Side-chain changes in a nanobody against a bacterial ASCH domain protein

The target was a bacterial ASCH domain-containing protein, with this sequence: MTHTPPDPAGHKRHRPYRFGWYGDAGMGETLIQLILDGRKTASACPASEPEDIRAGETLVLIDKAGRERGRILVTRIETRRFDGFEAGLEGELGLPLERFREMFAAAEGRAPRPDEPMRVTHFELLP

The starting binder was a nanobody (VHH) of 113 residues: EVQLVESGGGVVQPGGSLRLSCVASRIIIRNHIMAWYRQTPGNQRDWLATINDVGITGYADSVKGRFTVSRDNAKNTVYLQMNSLRPEDTALYYCRDVNDDYWGQGTLVTVSS

Computed backbone of the complex, before any changes:
Amino acid sequence: MTHTPPDPAGHKRHRPYRFGWYGDAGMGETLIQLILDGRKTASACPASEPEDIRAGETLVLIDKAGRERGRILVTRIETRRFDGFEAGLEGELGLPLERFREMFAAAEGRAPRPDEPMRVTHFELLP
Amino acid sequence: EVQLVESGGGVVQPGGSLRLSCVASRIIIRNHIMAWYRQTPGNQRDWLATINDVGITGYADSVKGRFTVSRDNAKNTVYLQMNSLRPEDTALYYCRDVNDDYWGQGTLVTVSS
Repeated sequence: MTHTPPDPAGHKRHRPYRFGWYGDAGMGETLIQLILDGRKTASACPASEPEDIRAGETLVLIDKAGRERGRILVTRIETRRFDGFEAGLEGELGLPLERFREMFAAAEGRAPRPDEPMRVTHFELLP
Repeated sequence: EVQLVESGGGVVQPGGSLRLSCVASRIIIRNHIMAWYRQTPGNQRDWLATINDVGITGYADSVKGRFTVSRDNAKNTVYLQMNSLRPEDTALYYCRDVNDDYWGQGTLVTVSS
């Protein structure tokens, strides 16, 4: 890192990564706090949703109102069936799977299917 | 102490209807995600329905089209209207505050032929 140019990203805009949506009842803020506390290091959504985030990319963490809350480095992106989440993803999501299902249902209006392909984005909070 | 109290359970014939209520005390639920679950002996609780703070709802496939979740924020209450009941709907039904992680004690619904 110290061998990179003095301004490697000085002209570069990092893409926003929003936590918060209409009807989230403030749960987006809860997720942001989990990230800021180091308790959440992954996020998941249906793989069918369009997304062009890549491993190695820095994202600007924003809240529902669009305010910058931090920066995250994407470390890995995987696709995993929802029924495969029980094999240890709860710690990285920062919440029990039951809570994830509830938040998913509130956002999507349906339960995730057991065989549903889910995009899991792994990240770490940057200083 | 915070309580969620379910009521409206009972015995009903197949094809019948019941309306469950969940009254919250010592918390205000108008800005919360609320949910209904059910449980049969020896099994995990099954998610049935969710209603968010702006009234958007979601349902499990097993109850979609038969059950309707609603809320009355002035009464600090969530409802589950259950129509076209089947014997497999027999269970203990729970109300849940998703935001603050509270559960009610449950109300028993029995659908018997």

Numbering runs sequentially along each chain and follows no antibody scheme. The site on the target comprised two loops, Tyr22 to Ala25 and Gly109 to Ala111, and a helical surface bearing the charged Arg99 and Glu102 and the small Ala105 and Ala106. The binder's CDR1 and CDR2 loops met the first loop and Ala106, its framework Trp47 lay against the second loop, and its CDR3 faced the charged pair.

All structures and binding outcomes here were computed from modeled complexes, and none was measured. Each variant was made from the best design so far, called the reference, and compared with it.

1. Relative to the reference, N52Q was predicted to bind worse. Asn52 in CDR2 had rested on target Gly23 and hydrogen-bonded to its backbone, whereas the variant could not be placed reliably. Glutamine keeps the amide, but its extra methylene may have carried that group past its partner.

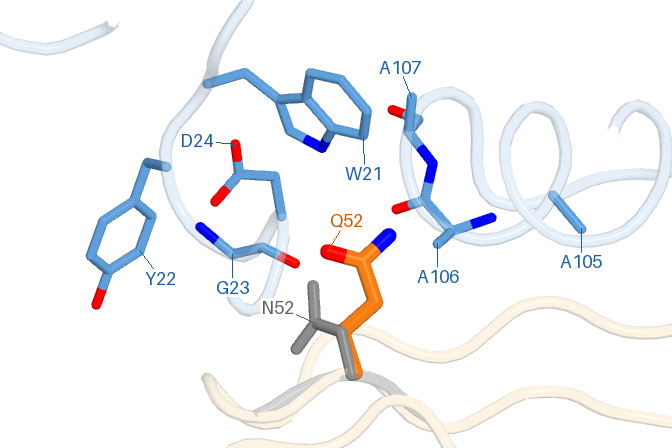
N52Q overlaid on the earlier pose, with the old side chain gray, the new one orange, and target residues, including Gly23 and Ala106, blue. In every panel, a dashed line is a polar contact in that particular model; the text counts only contacts that most of the models share.

2. With N52T, the modeled binder appeared to hold the target far less tightly, and no dependable pose emerged. Threonine is short and branched, so its hydroxyl may not have reached the backbone of target Gly23. Both replacements suggested a need for asparagine's particular reach and shape.

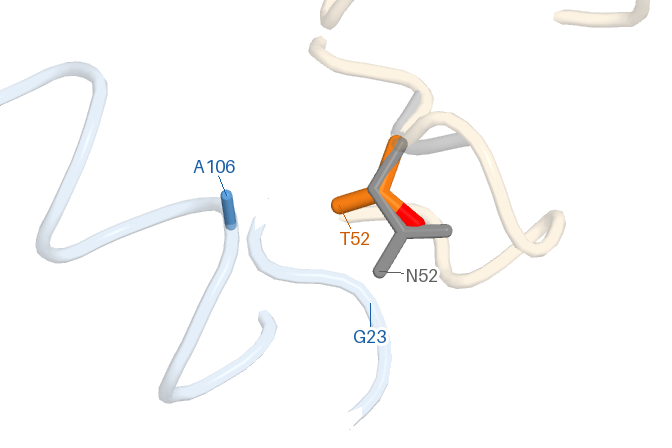
N52T superimposed on the earlier pose, beside target Gly23 and Ala106.

3. I33M was computed to be strongly unfavorable. Ile33 in CDR1 had packed against target Ala25 and Ala106, but with methionine the binder's position was uncertain. Both side chains are hydrophobic, which suggested that shape mattered against these small alanines.

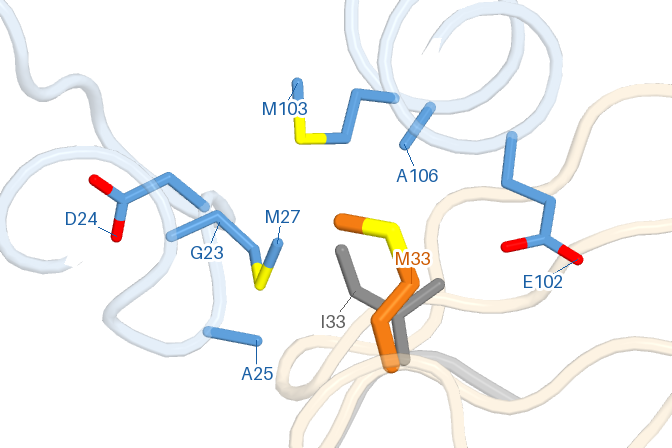
I33M among target residues including Ala25, Met27 and Ala106.

4. The N52T+R96N+D101Q variant was predicted to bind much less tightly than the reference. Besides replacing Asn52, it removed the charge that paired Arg96 in CDR3 with target Glu102 and neutralized Asp101, which had grazed target Arg99. No clear pose resulted. Since N52T had fared badly alone, the other changes could not be judged.

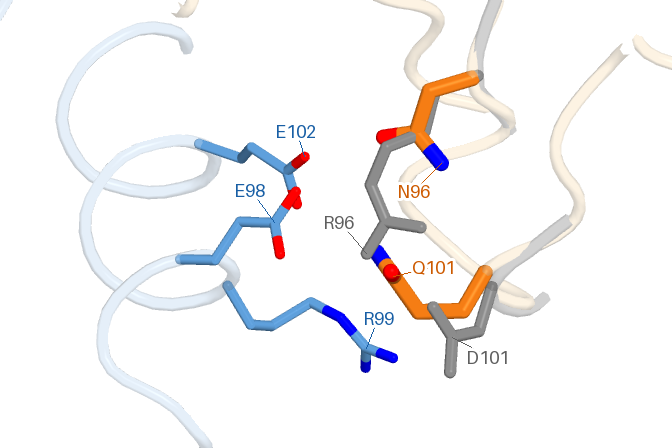
R96N+D101Q laid onto the earlier pose, near target Glu98, Arg99 and Glu102.

5. By prediction, R96K left the binder holding the target more tightly. Like arginine, Lys96 packed against target Glu102 and formed a salt bridge with it, while lying near the like charge of target Arg99. It also bridged to target Glu98, so the flexible lysine may have positioned its charge better among the acidic groups. This variant became the reference.

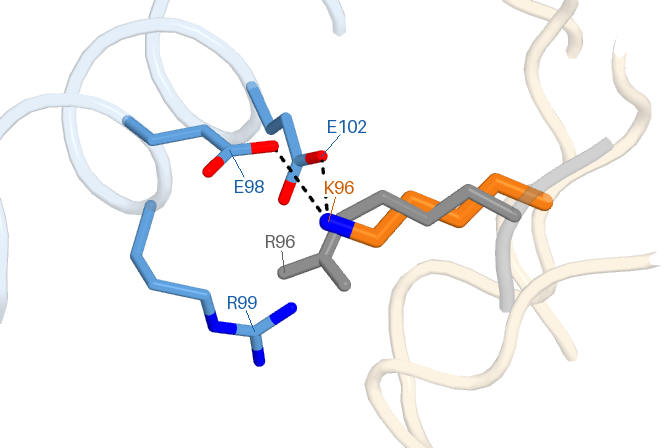
R96K with target Glu98, Arg99 and Glu102.

6. Relative to the reference, I33V+V54M+G58M was expected to bind far worse. It shortened Ile33, lengthened Val54 where it had lain against target Tyr22 and Gly23, and added a side chain where Gly58 had skimmed target Gly109. Lost packing or crowding was plausible, but the model gave no trustworthy arrangement to distinguish them.

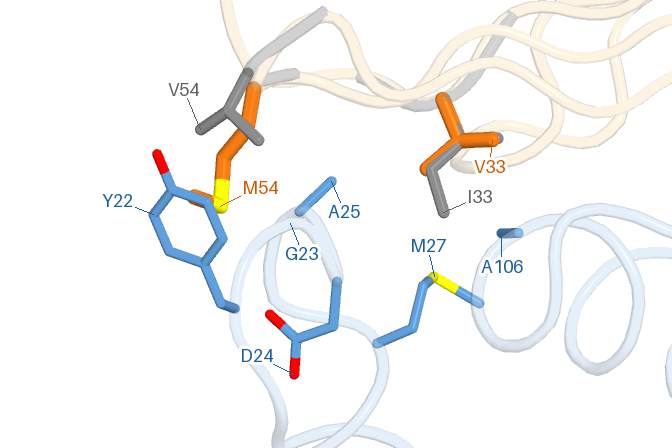
I33V+V54M overlaid on the earlier pose, near target Tyr22, Gly23, Ala25 and Ala106.

7. With N31G+I56K+Y59W, the modeled binder appeared to bind much more weakly, and its placement was unresolved. Ile56 had packed against target Tyr22, whereas Asn31 and Tyr59 had made only glancing contacts. Putting a charge in place of that hydrophobic partner may have been costly, although I56K was not tested alone.

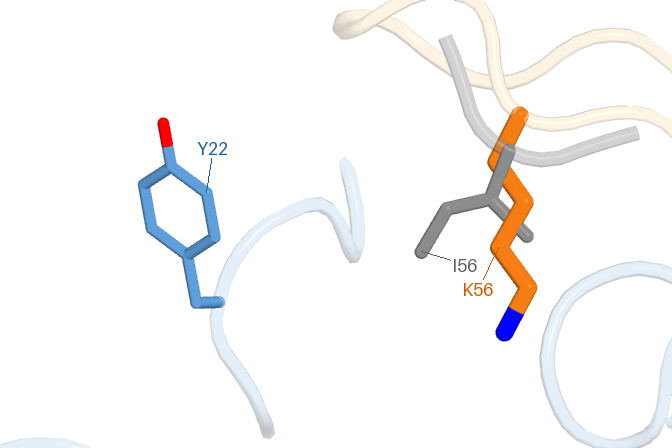
I56K beside target Tyr22.

8. Y59G+D101E was computed to be favorable. Tyr59 had only brushed target Gly109 and Arg110, but Gly59 made a backbone-to-backbone hydrogen bond with Gly109, perhaps through glycine's conformational freedom. Asp101 had lain against target Arg99 and near the like charge of target Glu102; the longer Glu101 kept the packing and formed a salt bridge with Arg99. Elsewhere, binder Tyr37 stopped packing against Glu102, and Lys96 lost its bridge to target Glu98. Both changes entered the reference, their separate contributions unknown.

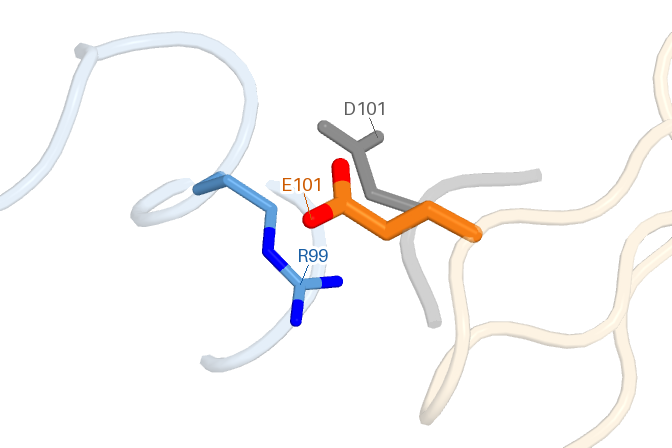
D101E beside target Arg99.

9. I33V+G58R was predicted to leave the binder far more weakly bound, without a reliable pose. Valine removed a carbon from Ile33, which by then contacted target Asp24, Ala25 and Ala106, while arginine brought bulk and charge to a position near target Gly109. Either could have disturbed the fit.

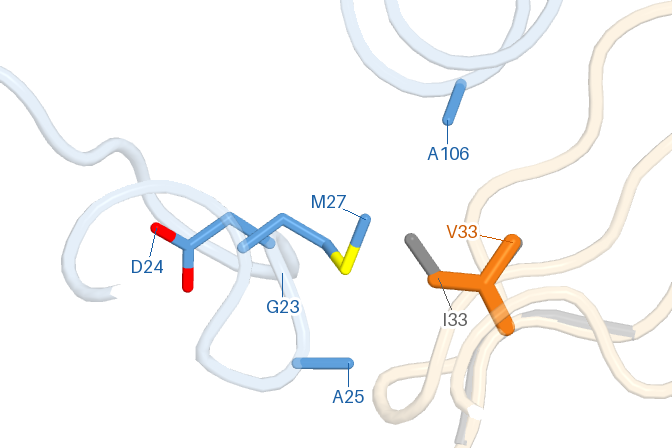
I33V superimposed on the earlier pose, near target Asp24, Ala25 and Ala106.

10. Relative to the reference, I33P+K96R was expected to bind far worse. Its contacts could not be established. Proline lacks isoleucine's reach and a backbone NH, so it may have distorted CDR1 beside target Ala25, but the variant also undid the favorable lysine opposite target Glu102.

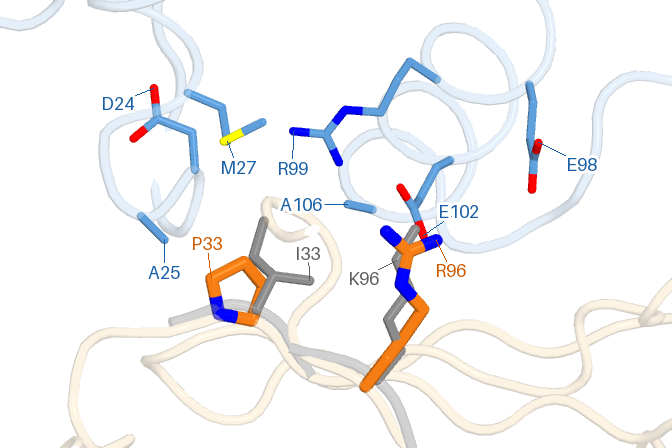
I33P+K96R laid onto the earlier pose, with target residues including Ala25, Glu102 and Ala106.

11. With N31Q+D53Y, the modeled binder appeared to bind far less tightly and found no convincing position. Asp53 had packed against target Gly23 and Ala25, while Asn31 had scarcely reached Ala25. An aromatic ring may have been too large so close to this loop, though the glutamine could also have contributed.

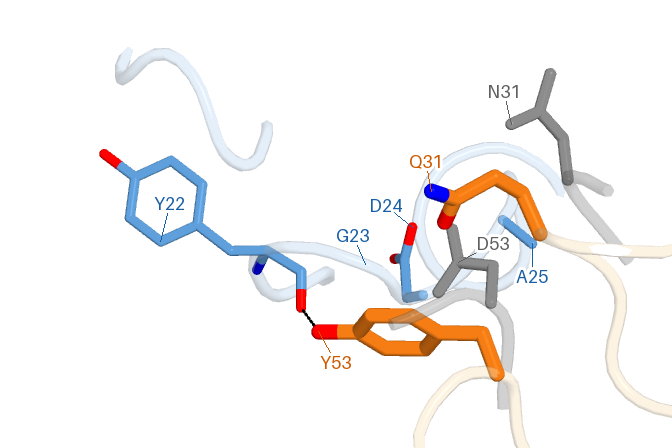
N31Q+D53Y along target residues Tyr22 to Ala25.

12. The T57K variant was predicted to bind much less tightly than the reference. Thr57 had made no stable target contact, and Lys57 only grazed target Ala105, Gly109 and Arg110. The binder lost the hydrogen bond from Gly59 to Gly109 and the packing of Ile33 on target Asp24. These losses apparently outweighed the return of the two contacts lost in variant 8 and the separation of Lys96 from target Arg99.

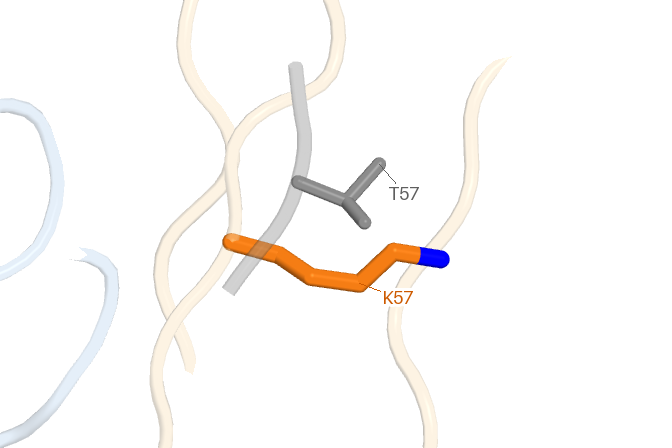
T57K, with no target residue near enough to be drawn.

13. By prediction, D53N left the binder holding the target about as tightly. Asn53 packed against target Gly23 and Ala25 just as aspartate had, suggesting that the charge was dispensable when size was preserved. The reference kept Asp53.

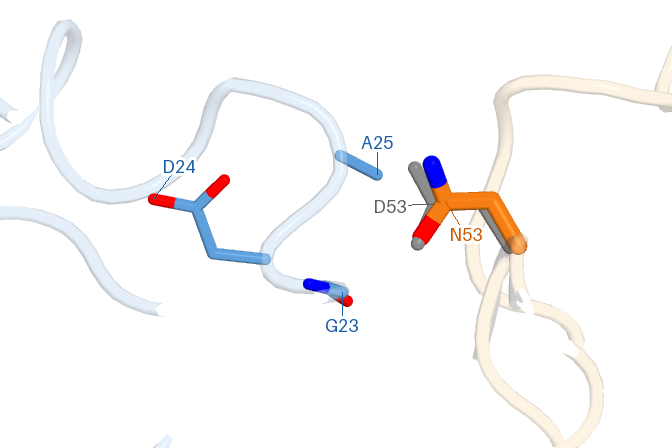
D53N beside target Gly23, Asp24 and Ala25.

14. Relative to the reference, D53N+T57K+G59Y was expected to bind worse. Asn53 preserved its packing, but Lys57 and Tyr59 merely brushed target Gly109. The backbone hydrogen bond there disappeared, as did the contact of Ile33 with target Asp24. The contacts did not explain why the penalty was smaller than for T57K alone.

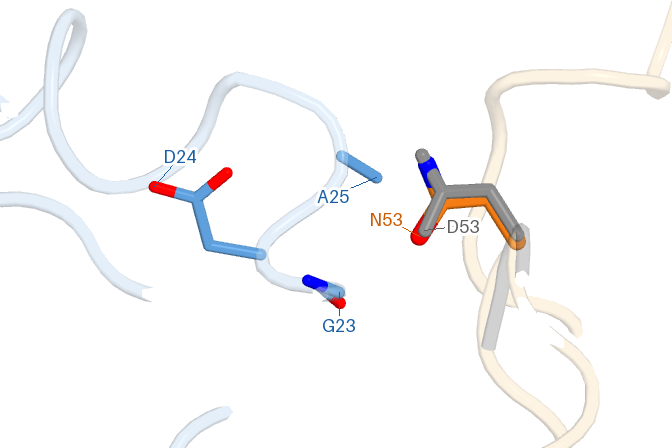
The D53N change of this variant, with target Gly23, Asp24 and Ala25.

15. With I28D+D53N+I56F, the modeled binder appeared to bind more tightly. Phe56 took over isoleucine's packing against target Tyr22, Asn53 kept the same partners, and position 28 had no stable target contact before or after. Binder Glu101 also came near the like charge of target Glu102. Contact between two aromatic rings was a plausible source of the gain, but an indirect effect of Asp28 could not be excluded. All three changes were carried forward.

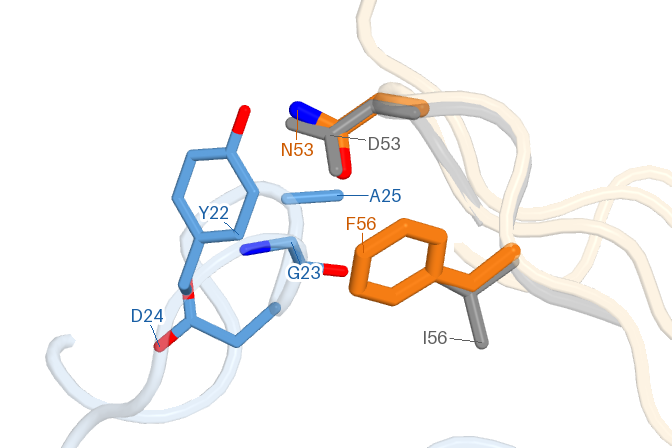
D53N+I56F along target residues Tyr22 to Ala25.

16. G59R+N99D+E101L was computed to be strongly unfavorable, and the complex was poorly defined. Each change replaced a binder residue with a polar link to the target: Gly59 to the Gly109 backbone, Asn99 to the Ala25 backbone, and Glu101 to Arg99. Leucine cannot form a salt bridge and aspartate lacks asparagine's donor group, but the loss could not be assigned to one change.

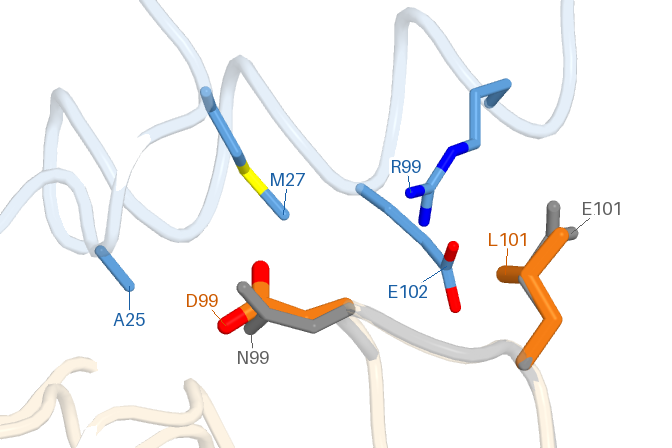
N99D+E101L overlaid on the earlier pose, near target Ala25, Met27, Arg99 and Glu102.

The best design was variant 15, which carried I28D+D53N+I56F+Y59G+R96K+D101E and was predicted to bind far better than the start, through a confidently modeled interface. Its sequence was: EVQLVESGGGVVQPGGSLRLSCVASRIDIRNHIMAWYRQTPGNQRDWLATINNVGFTGGADSVKGRFTVSRDNAKNTVYLQMNSLRPEDTALYYCKDVNDEYWGQGTLVTVSS

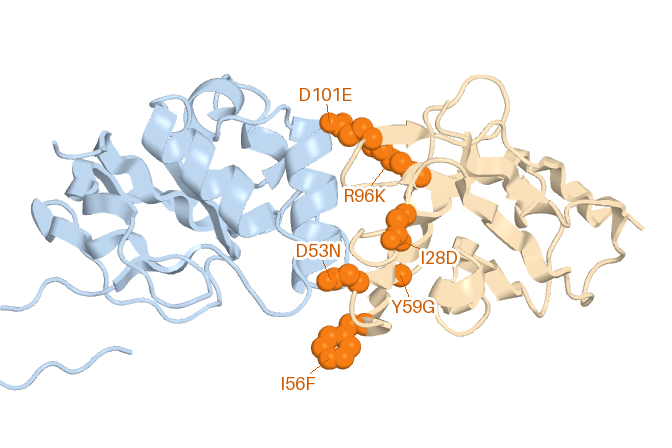
The final complex, with the target pale blue, the binder pale orange, and side chains that differ from the start as orange spheres.

Against the target's first loop and neighboring Ala106, the predictions favored a close fit: Ile33 for hydrophobic packing, Asn52 for the hydrogen bond to the Gly23 backbone, and a compact aspartate or asparagine at binder position 53. The best design covered target Tyr22 with Val54 and the aromatic Phe56, and met the second loop with Trp47 and the backbone of Gly59.

Along the helical surface, they favored complementary charges, with binder Lys96 opposite target Glu102 and binder Glu101 opposite target Arg99. Binder Tyr37, Thr50, Val98 and Asn99 added contacts that were never tested individually. The predictions disfavored replacing Ile33 or Asn52 and placing lysine at position 57. Less certainly, because these changes came only in combinations, they also argued against bulky side chains at binder positions 53 and 58 and against stripping CDR3 of its polar contacts.